The target is a bacterial cupin type-2 domain-containing protein.

Target sequence: MPTESTDDYDHLYVTEERRTLAEAPGLRVRILGLSQSQNVPWHTHSEITDTFFCMEGPMEIHMLEPKEAVLLQPGGSYSVEPQRPHFVQGETGGACRFMVVQGVGTYDYLPLKP

Starting nanobody, numbered sequentially along the chain: QVQLQESGGGLVQAGGSLRLSCAASERTDGIYYVGWFRQAPGREREFLAQIAGLSGKTYYAESVKDRTTISRDNAKNTVYLEMNNLNADDTGIYFCAAALPGARDRPEDYDYWGQGTQVTVSS

The predicted pose of the binder on its target:
């Protein structure tokens, strides 16, 4: 059974499901489930790329620098480069479930108010 | 930065309707949520309705949802507020506002504001 991450960032937002499937230095694979009205708030990562794979959705990825918004259907994927602000929710703030591959690099989670 | 300009205010008879426009300097079907608020004299700004840019999902204050519609024309980058069955308590300055995703019904969630348009409901 995957264990919860021991990093200090998980308390910064609430999810219905948060499971680490695999982790090694510089790389982490997780499944996140968001219920209605849950989201991954605006944030950046200094080094890693977030690659999202929508499992149940659709899901929305909103980004800045530049402003961009994408809708992923189940089976879709999208990568957010390091230092790019982003915000994630299910379509219309509804439920979604996705895998995120985070790497390669030192993980951090840097909240922001854009 | 997005700029917002309201129009369509003025004097309205009790029992009548209003239709306000909010022209935006950026696309209304993109990242921004657009909300409508109002402020009666001596009172705090009150949330009325919000529309999400990407999805078009709407959300309404319970107190007005039975007589209020938020809509948009994305070709004109314009968001509308319609409200029916007006009464004197609806008198006030109506504002449109924009925020990035995550905003809901609090004025402090919105970072960009129009100048407002006065609506006065007469008997």
């Amino acid at each position: 059974m995957p264990t919860e991450s021991t990093d200090d960032y998980d308390h910064l937002y609430v999810t219905e499901e948060r499971r680490t499937l695999a982790e090694a230095p510089g790389l982490r694979v997780r499944i996140l489930g968001l219920s209605q009205s849950q989201n991954v708030p605006w944030h950046t990562h200094s080094e890693i790329t977030d690659t999202f794979f929508c499992m149940e959705g659709p899901m929305e990825i909103h980004m800045l620098e530049p402003k961009e918004a994408v809708l992923l259907q189940p089976g879709g994927s999208y990568s957010v480069e390091p230092q790019r602000p982003h915000f994630v929710q299910g379509e219309t703030g509804g439920a979604c479930r996705f895998m995120v591959v985070q790497g390669v690099g030192t993980y951090d989670y840097l909240p922001l108010k854009p | 930065q997005v700029q917002l300009q309201e129009s369509g205010g003025g004097l309205v008879q009790a029992g009548g309707s209003l239709r306000l426009s909010c022209a935006a300097s950026e696309r209304t079907d993109g990242i921004y949520y657009v909300g409508w608020f109002r402020q009666a004299p001596g009172r705090e700004r009150e949330f009325l309705a919000q529309i999400a840019g990407l999805s078009g999902k709407t959300y309404y204050a319970e107190s007005v949802k039975d007589r209020t519609t938020i809509s948009r024309d994305n070709a004109k980058n314009t968001v509308y507020l319609e409200m029916n069955n007006l009464n004197a308590d609806d008198t006030g300055i109506y504002f449109c506002a924009a925020a990035l995703p995550g905003a809901r019904d609090r004025p402090e969630d919105y970072d960009y504001w129009g100048q407002g348009t006065q609506v006065t409901v007469s008997s």

Nothing here is measured in a lab: every structure and every effect is a computed prediction.

The I31E mutant puts an acid in place of a hydrophobic side chain in the binder's CDR1. The parent sequence, at this point the starting design, has no reliably predicted position on the target, so its contacts are unknown. In silico, the mutant's affinity declines relative to the parent sequence. Glu31 cannot be placed either, which leaves the decline unexplained, and the swap is dropped.

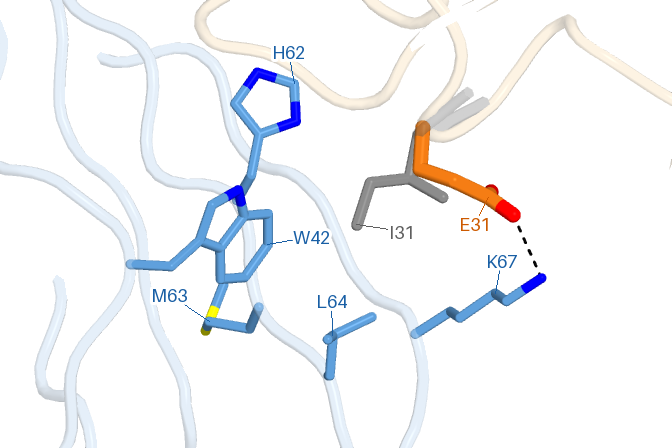
I31E with target Trp42, His62, Met63, Leu64 and Lys67, showing the old side chain in gray, the new one in orange and the target's residues in blue. In every panel, a dashed line is a polar contact in that particular model; some don't hold up in repeat predictions, and the text doesn't count them.

K57R+P101V exchanges one positive side chain for another in CDR2 and replaces a rigid CDR3 proline with valine. Neither original residue has a known partner. The prediction for the pair is impaired binding to the target. The pose remains uncertain, and since the swaps come together, neither can be blamed alone. Both are discarded.

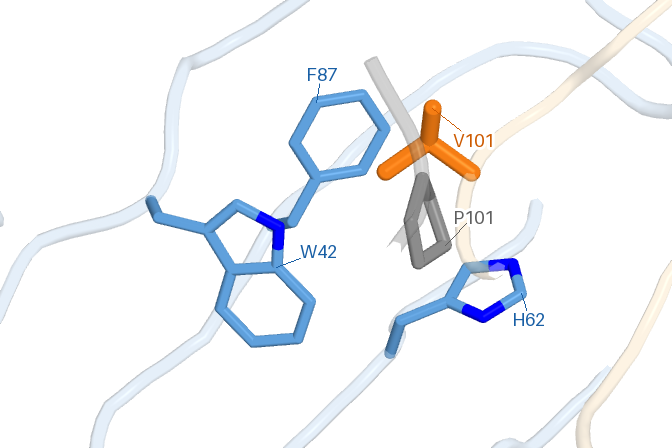
The P101V swap with target Trp42, His62 and Phe87.

S55L replaces the small, polar Ser55 of CDR2 with leucine. This mutant is expected to bind the target worse, so the parent sequence stands. No dependable contacts emerge for Leu55. The cost could come from losing the hydroxyl or from adding hydrophobic bulk.

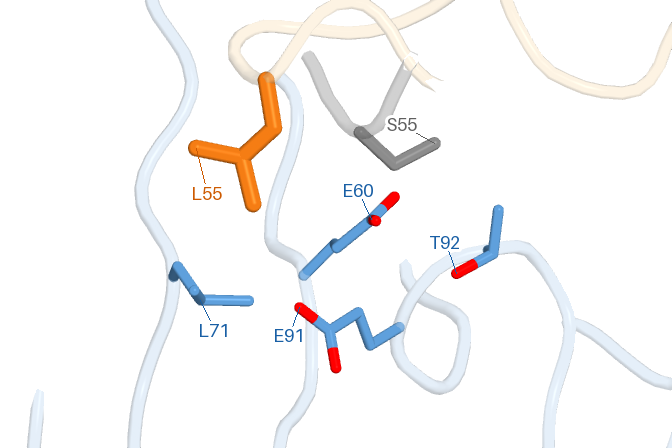
S55L with target Glu60, Leu71, Glu91 and Thr92.

D111A removes a negative charge from the far end of CDR3. Relative to the parent sequence, it makes the nanobody a roughly equivalent binder in the prediction, and it is not kept. The complex is still undefined, but the carboxylate seems to contribute little in this background.

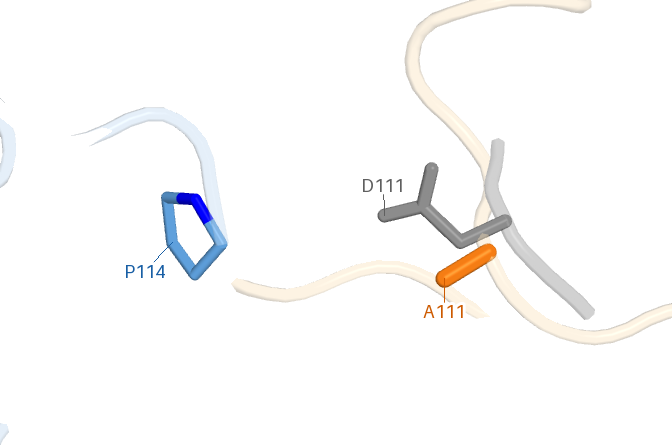
D111A with target Pro114.

I31L+L54T shifts the branch point of Ile31 in CDR1 and trades Leu54 in CDR2 for a smaller, more polar threonine. Computed affinity falls below that of the parent sequence, and both swaps are dropped. Neither new residue has trustworthy contacts, and their effects cannot be separated.

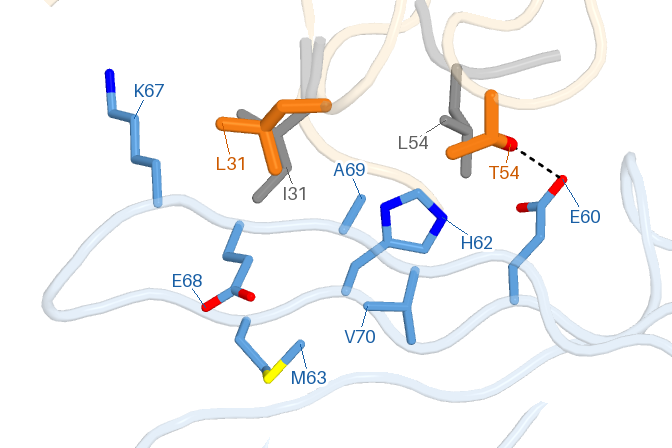
I31L+L54T with target Glu60, His62, Met63, Lys67, Glu68, Ala69 and Val70.

L100K puts a flexible, positively charged lysine in place of Leu100 in CDR3. Modelling returns impaired binding, so leucine stays. Where the lysine sits is uncertain. One possibility is that the position needs a nonpolar side chain, since a charged group is costly to remove from water.

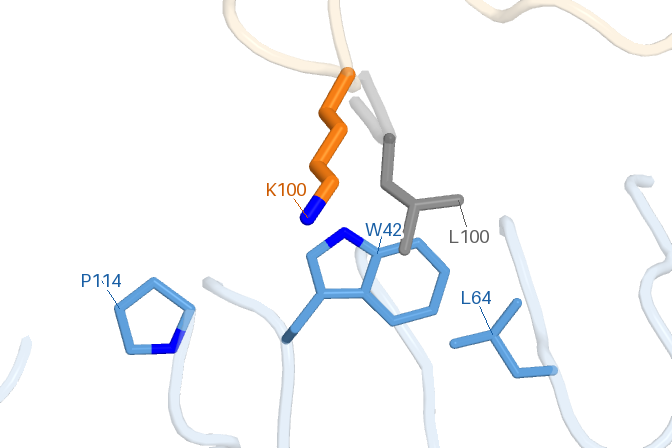
L100K with target Trp42, Leu64 and Pro114.

L54R changes CDR2's Leu54 alone, to a long, charged arginine. The mutant is predicted to bind worse than the parent sequence and is set aside. There is no reliable structure to interpret, though both mutants that make this position more polar fare worse, which hints at a preference for hydrocarbon.

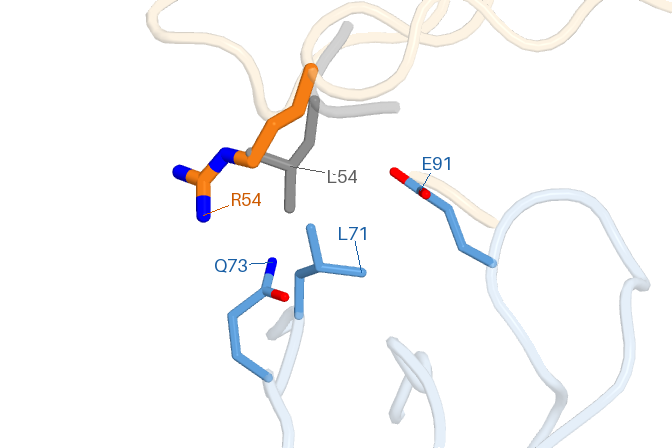
L54R with target Leu71, Gln73 and Glu91, the old binder laid onto the new pose.

G102E adds an acidic side chain at Gly102 in CDR3. Relative to the parent sequence, it makes the nanobody a poorer predicted binder, and glycine is retained. The placement stays unresolved, so no contact shows whether length, charge or lost backbone freedom is responsible.

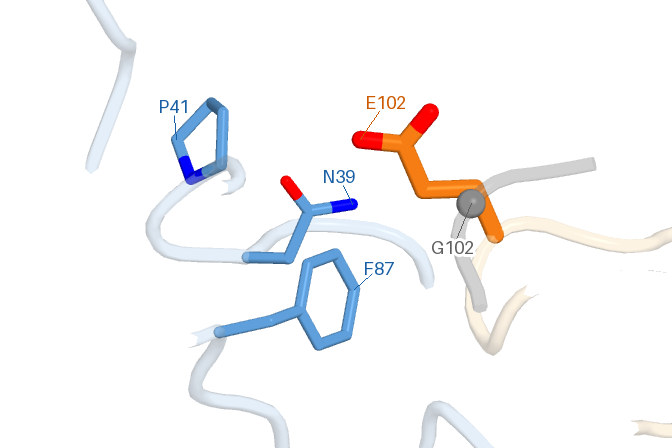
G102E with target Asn39, Pro41 and Phe87.

L100A trims the binder's Leu100 to a methyl group. In silico, affinity declines, and the parent sequence is unchanged. Ala100 has no assignable partners. Alanine adds no charge, so the simplest reading of this and L100K together is that leucine's hydrophobic bulk is useful.

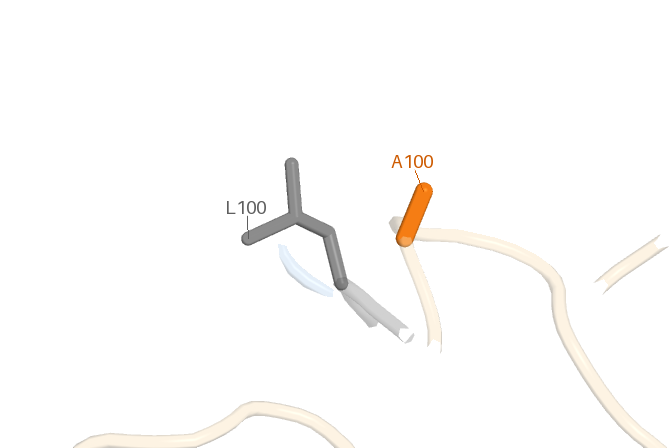
L100A, the old binder laid onto the new pose, with no target residue near enough to draw.

I31V+S55T shortens Ile31 in CDR1 by one carbon and adds a methyl group to Ser55 in CDR2, neither of which has known contacts. The prediction is greatly improved binding, and this mutant becomes the parent sequence. The nanobody now has a well-defined position: Val31 rests against target Lys67 and Glu68, and Thr55 hydrogen-bonds to target Thr92. Valine keeps the hydrophobic, beta-branched shape that glutamate and leucine lack, while threonine keeps the hydroxyl that S55L removes. Both may therefore refine a fit without changing its chemistry, but neither is tested alone, so the credit belongs to the pair.

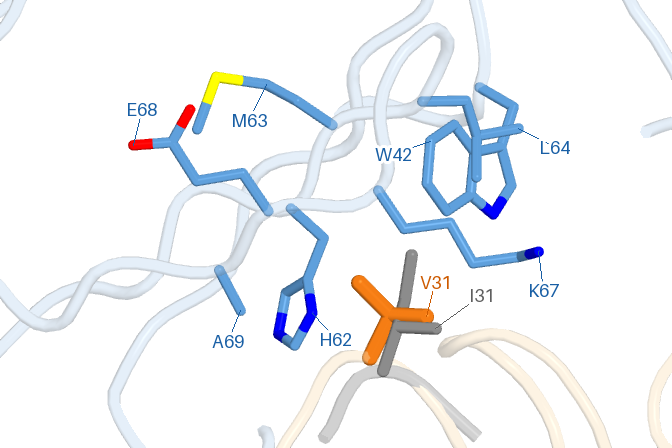
The I31V swap with target Trp42, His62, Met63, Leu64, Lys67, Glu68 and Ala69.

L100Y+P101Y places adjacent tyrosines in CDR3. In the parent sequence, Leu100 lies against target Trp42, Leu64 and Pro114. The binder's Pro101 contacts target Trp42, His62 and Phe87, and its backbone hydrogen-bonds to that tryptophan. This mutant is expected to bind far worse and is rejected. The defined pose disappears. The large rings may crowd the patch, or the loop may need proline's restraint, and the double swap cannot distinguish these explanations.

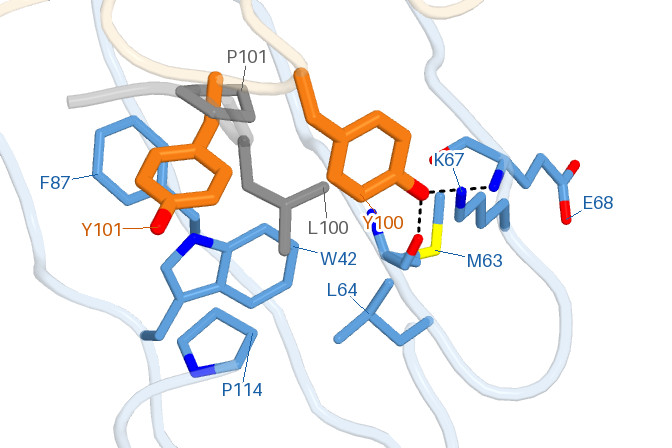
L100Y+P101Y with target Trp42, Met63, Leu64, Lys67, Glu68, Phe87 and Pro114.

G102D introduces a short acid at CDR3's Gly102, which only grazes target Phe87. Relative to the parent sequence, it makes the nanobody a better predicted binder, and it is carried forward. Asp102 hydrogen-bonds to target Asn39 and sits against target Phe87, although the binder's Leu100 loses contact with target Pro114. The new interactions plausibly outweigh that loss. The contrast with G102E may mean that the shorter acid has the more suitable reach, but glutamate is tested only in the poorly placed starting design, so the comparison is indirect.

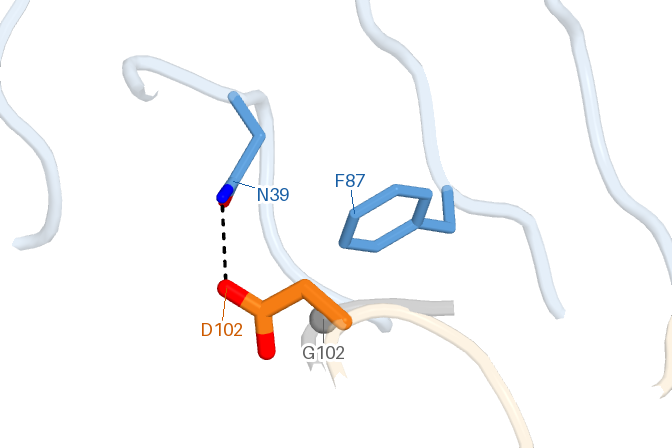
G102D with target Asn39 and Phe87.

E26R reverses the charge of Glu26 in CDR1, which lies against target Lys67 and forms a salt bridge with it. Computed affinity drops steeply relative to the parent sequence, so glutamate stays. The mutant can no longer be placed with confidence. The likely reason is that arginine turns an attraction to the target's lysine into a repulsion.

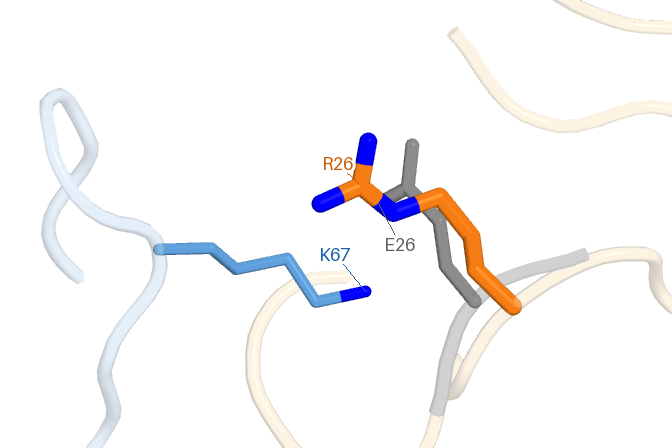
E26R with target Lys67.

P101R replaces CDR3's Pro101, whose ring meets target His62 and Phe87 while its backbone hydrogen-bonds to target Trp42. Modelling returns severely impaired binding, and the swap is dropped. Arg101 has no dependable contacts because the pose is lost. Proline probably both shapes the loop and offers a compact surface to the target's aromatic rings. That would also fit the valine and tyrosine mutants at this position, although each of those carries another swap.

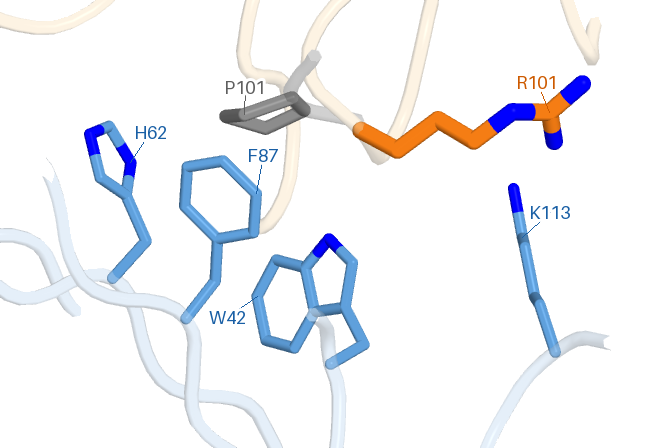
P101R with target Trp42, His62, Phe87 and Lys113, the mutant laid onto the earlier design's pose.

D111G removes the side chain of Asp111 in CDR3, which makes only glancing contact with target Lys113. This mutant is predicted to bind the target better and becomes the parent sequence. Gly111 has no persistent partner on the target, but the binder's Leu100 regains its contact with target Pro114. The benefit thus looks indirect, perhaps because glycine's flexibility lets the loop settle. D111A removes the same charge with little effect, which fits a role for the backbone, though that test uses a different parent sequence.

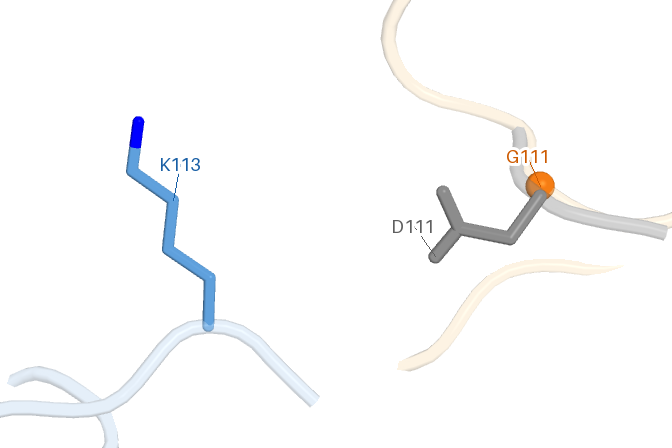
D111G with target Lys113.

L54K puts lysine in place of CDR2's Leu54, which nestles against Glu60, His62, Ala69, Val70 and Leu71 on the target's strands. Relative to the parent sequence, it makes the nanobody a far poorer predicted binder, and it is not kept. No reliable pose remains. Target Glu60 might seem a natural partner for lysine, but much of this patch is nonpolar, and burying a charge there probably costs more than a salt bridge could repay. L54R and the mutant containing L54T point the same way.

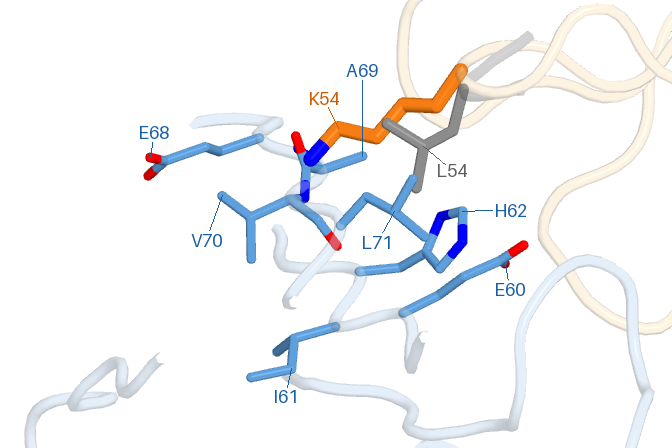
L54K with target Glu60, Ile61, His62, Glu68, Ala69, Val70 and Leu71, the mutant laid onto the earlier design's pose.

The best design overall is I31V+S55T+G102D+D111G. It is predicted to bind far better than the starting nanobody, through a confidently modelled interface.

Final sequence: QVQLQESGGGLVQAGGSLRLSCAASERTDGVYYVGWFRQAPGREREFLAQIAGLTGKTYYAESVKDRTTISRDNAKNTVYLEMNNLNADDTGIYFCAAALPDARDRPEDYGYWGQGTQVTVSS

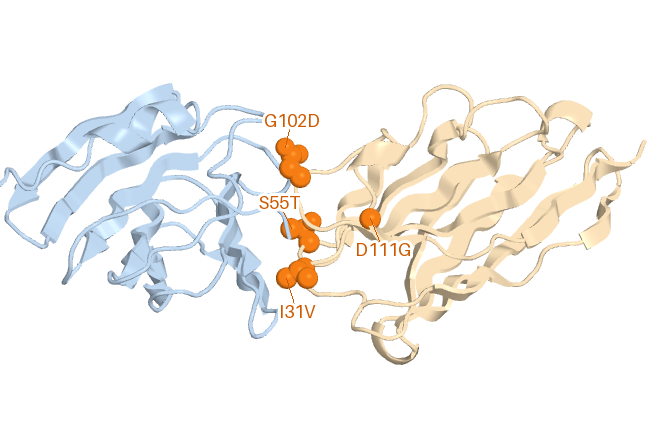
The whole final complex, with the target in pale blue, the binder in pale orange and the side chains that differ from the start as orange spheres.

Against this target, the predictions favor nonpolar side chains of closely matched size on the strand surface and its neighbouring loops. The binder's Leu54 covers the patch around target His62, Ala69, Val70 and Leu71, and its Leu100 meets target Trp42, Leu64 and Pro114. Its Pro101 fits against target His62 and Phe87 with a backbone hydrogen bond to target Trp42, and its Val31 lies along target Lys67 and Glu68.

Around these, the predictions favor specific polar partners: an acid at binder position 26 for target Lys67, a small hydroxyl-bearing residue at 55 for target Thr92, and aspartate at 102 for target Asn39. Glycine at binder position 111 appears to help indirectly, while the evidence for Val31 and Thr55 applies to them as a pair. The final model also has binder Tyr32 against target Lys67, binder Tyr33 hydrogen-bonded to target Gln89, and binder Lys57 and Tyr59 against target Thr92, though no mutant isolates their contributions.

The binder changes that the predictions disfavor are positive charge at 26, 54, 100 or 101 and paired tyrosines at 100 and 101. On the less certain evidence of the starting design, they also argue against glutamate at 31 or 102, leucine at 55 and alanine at 100.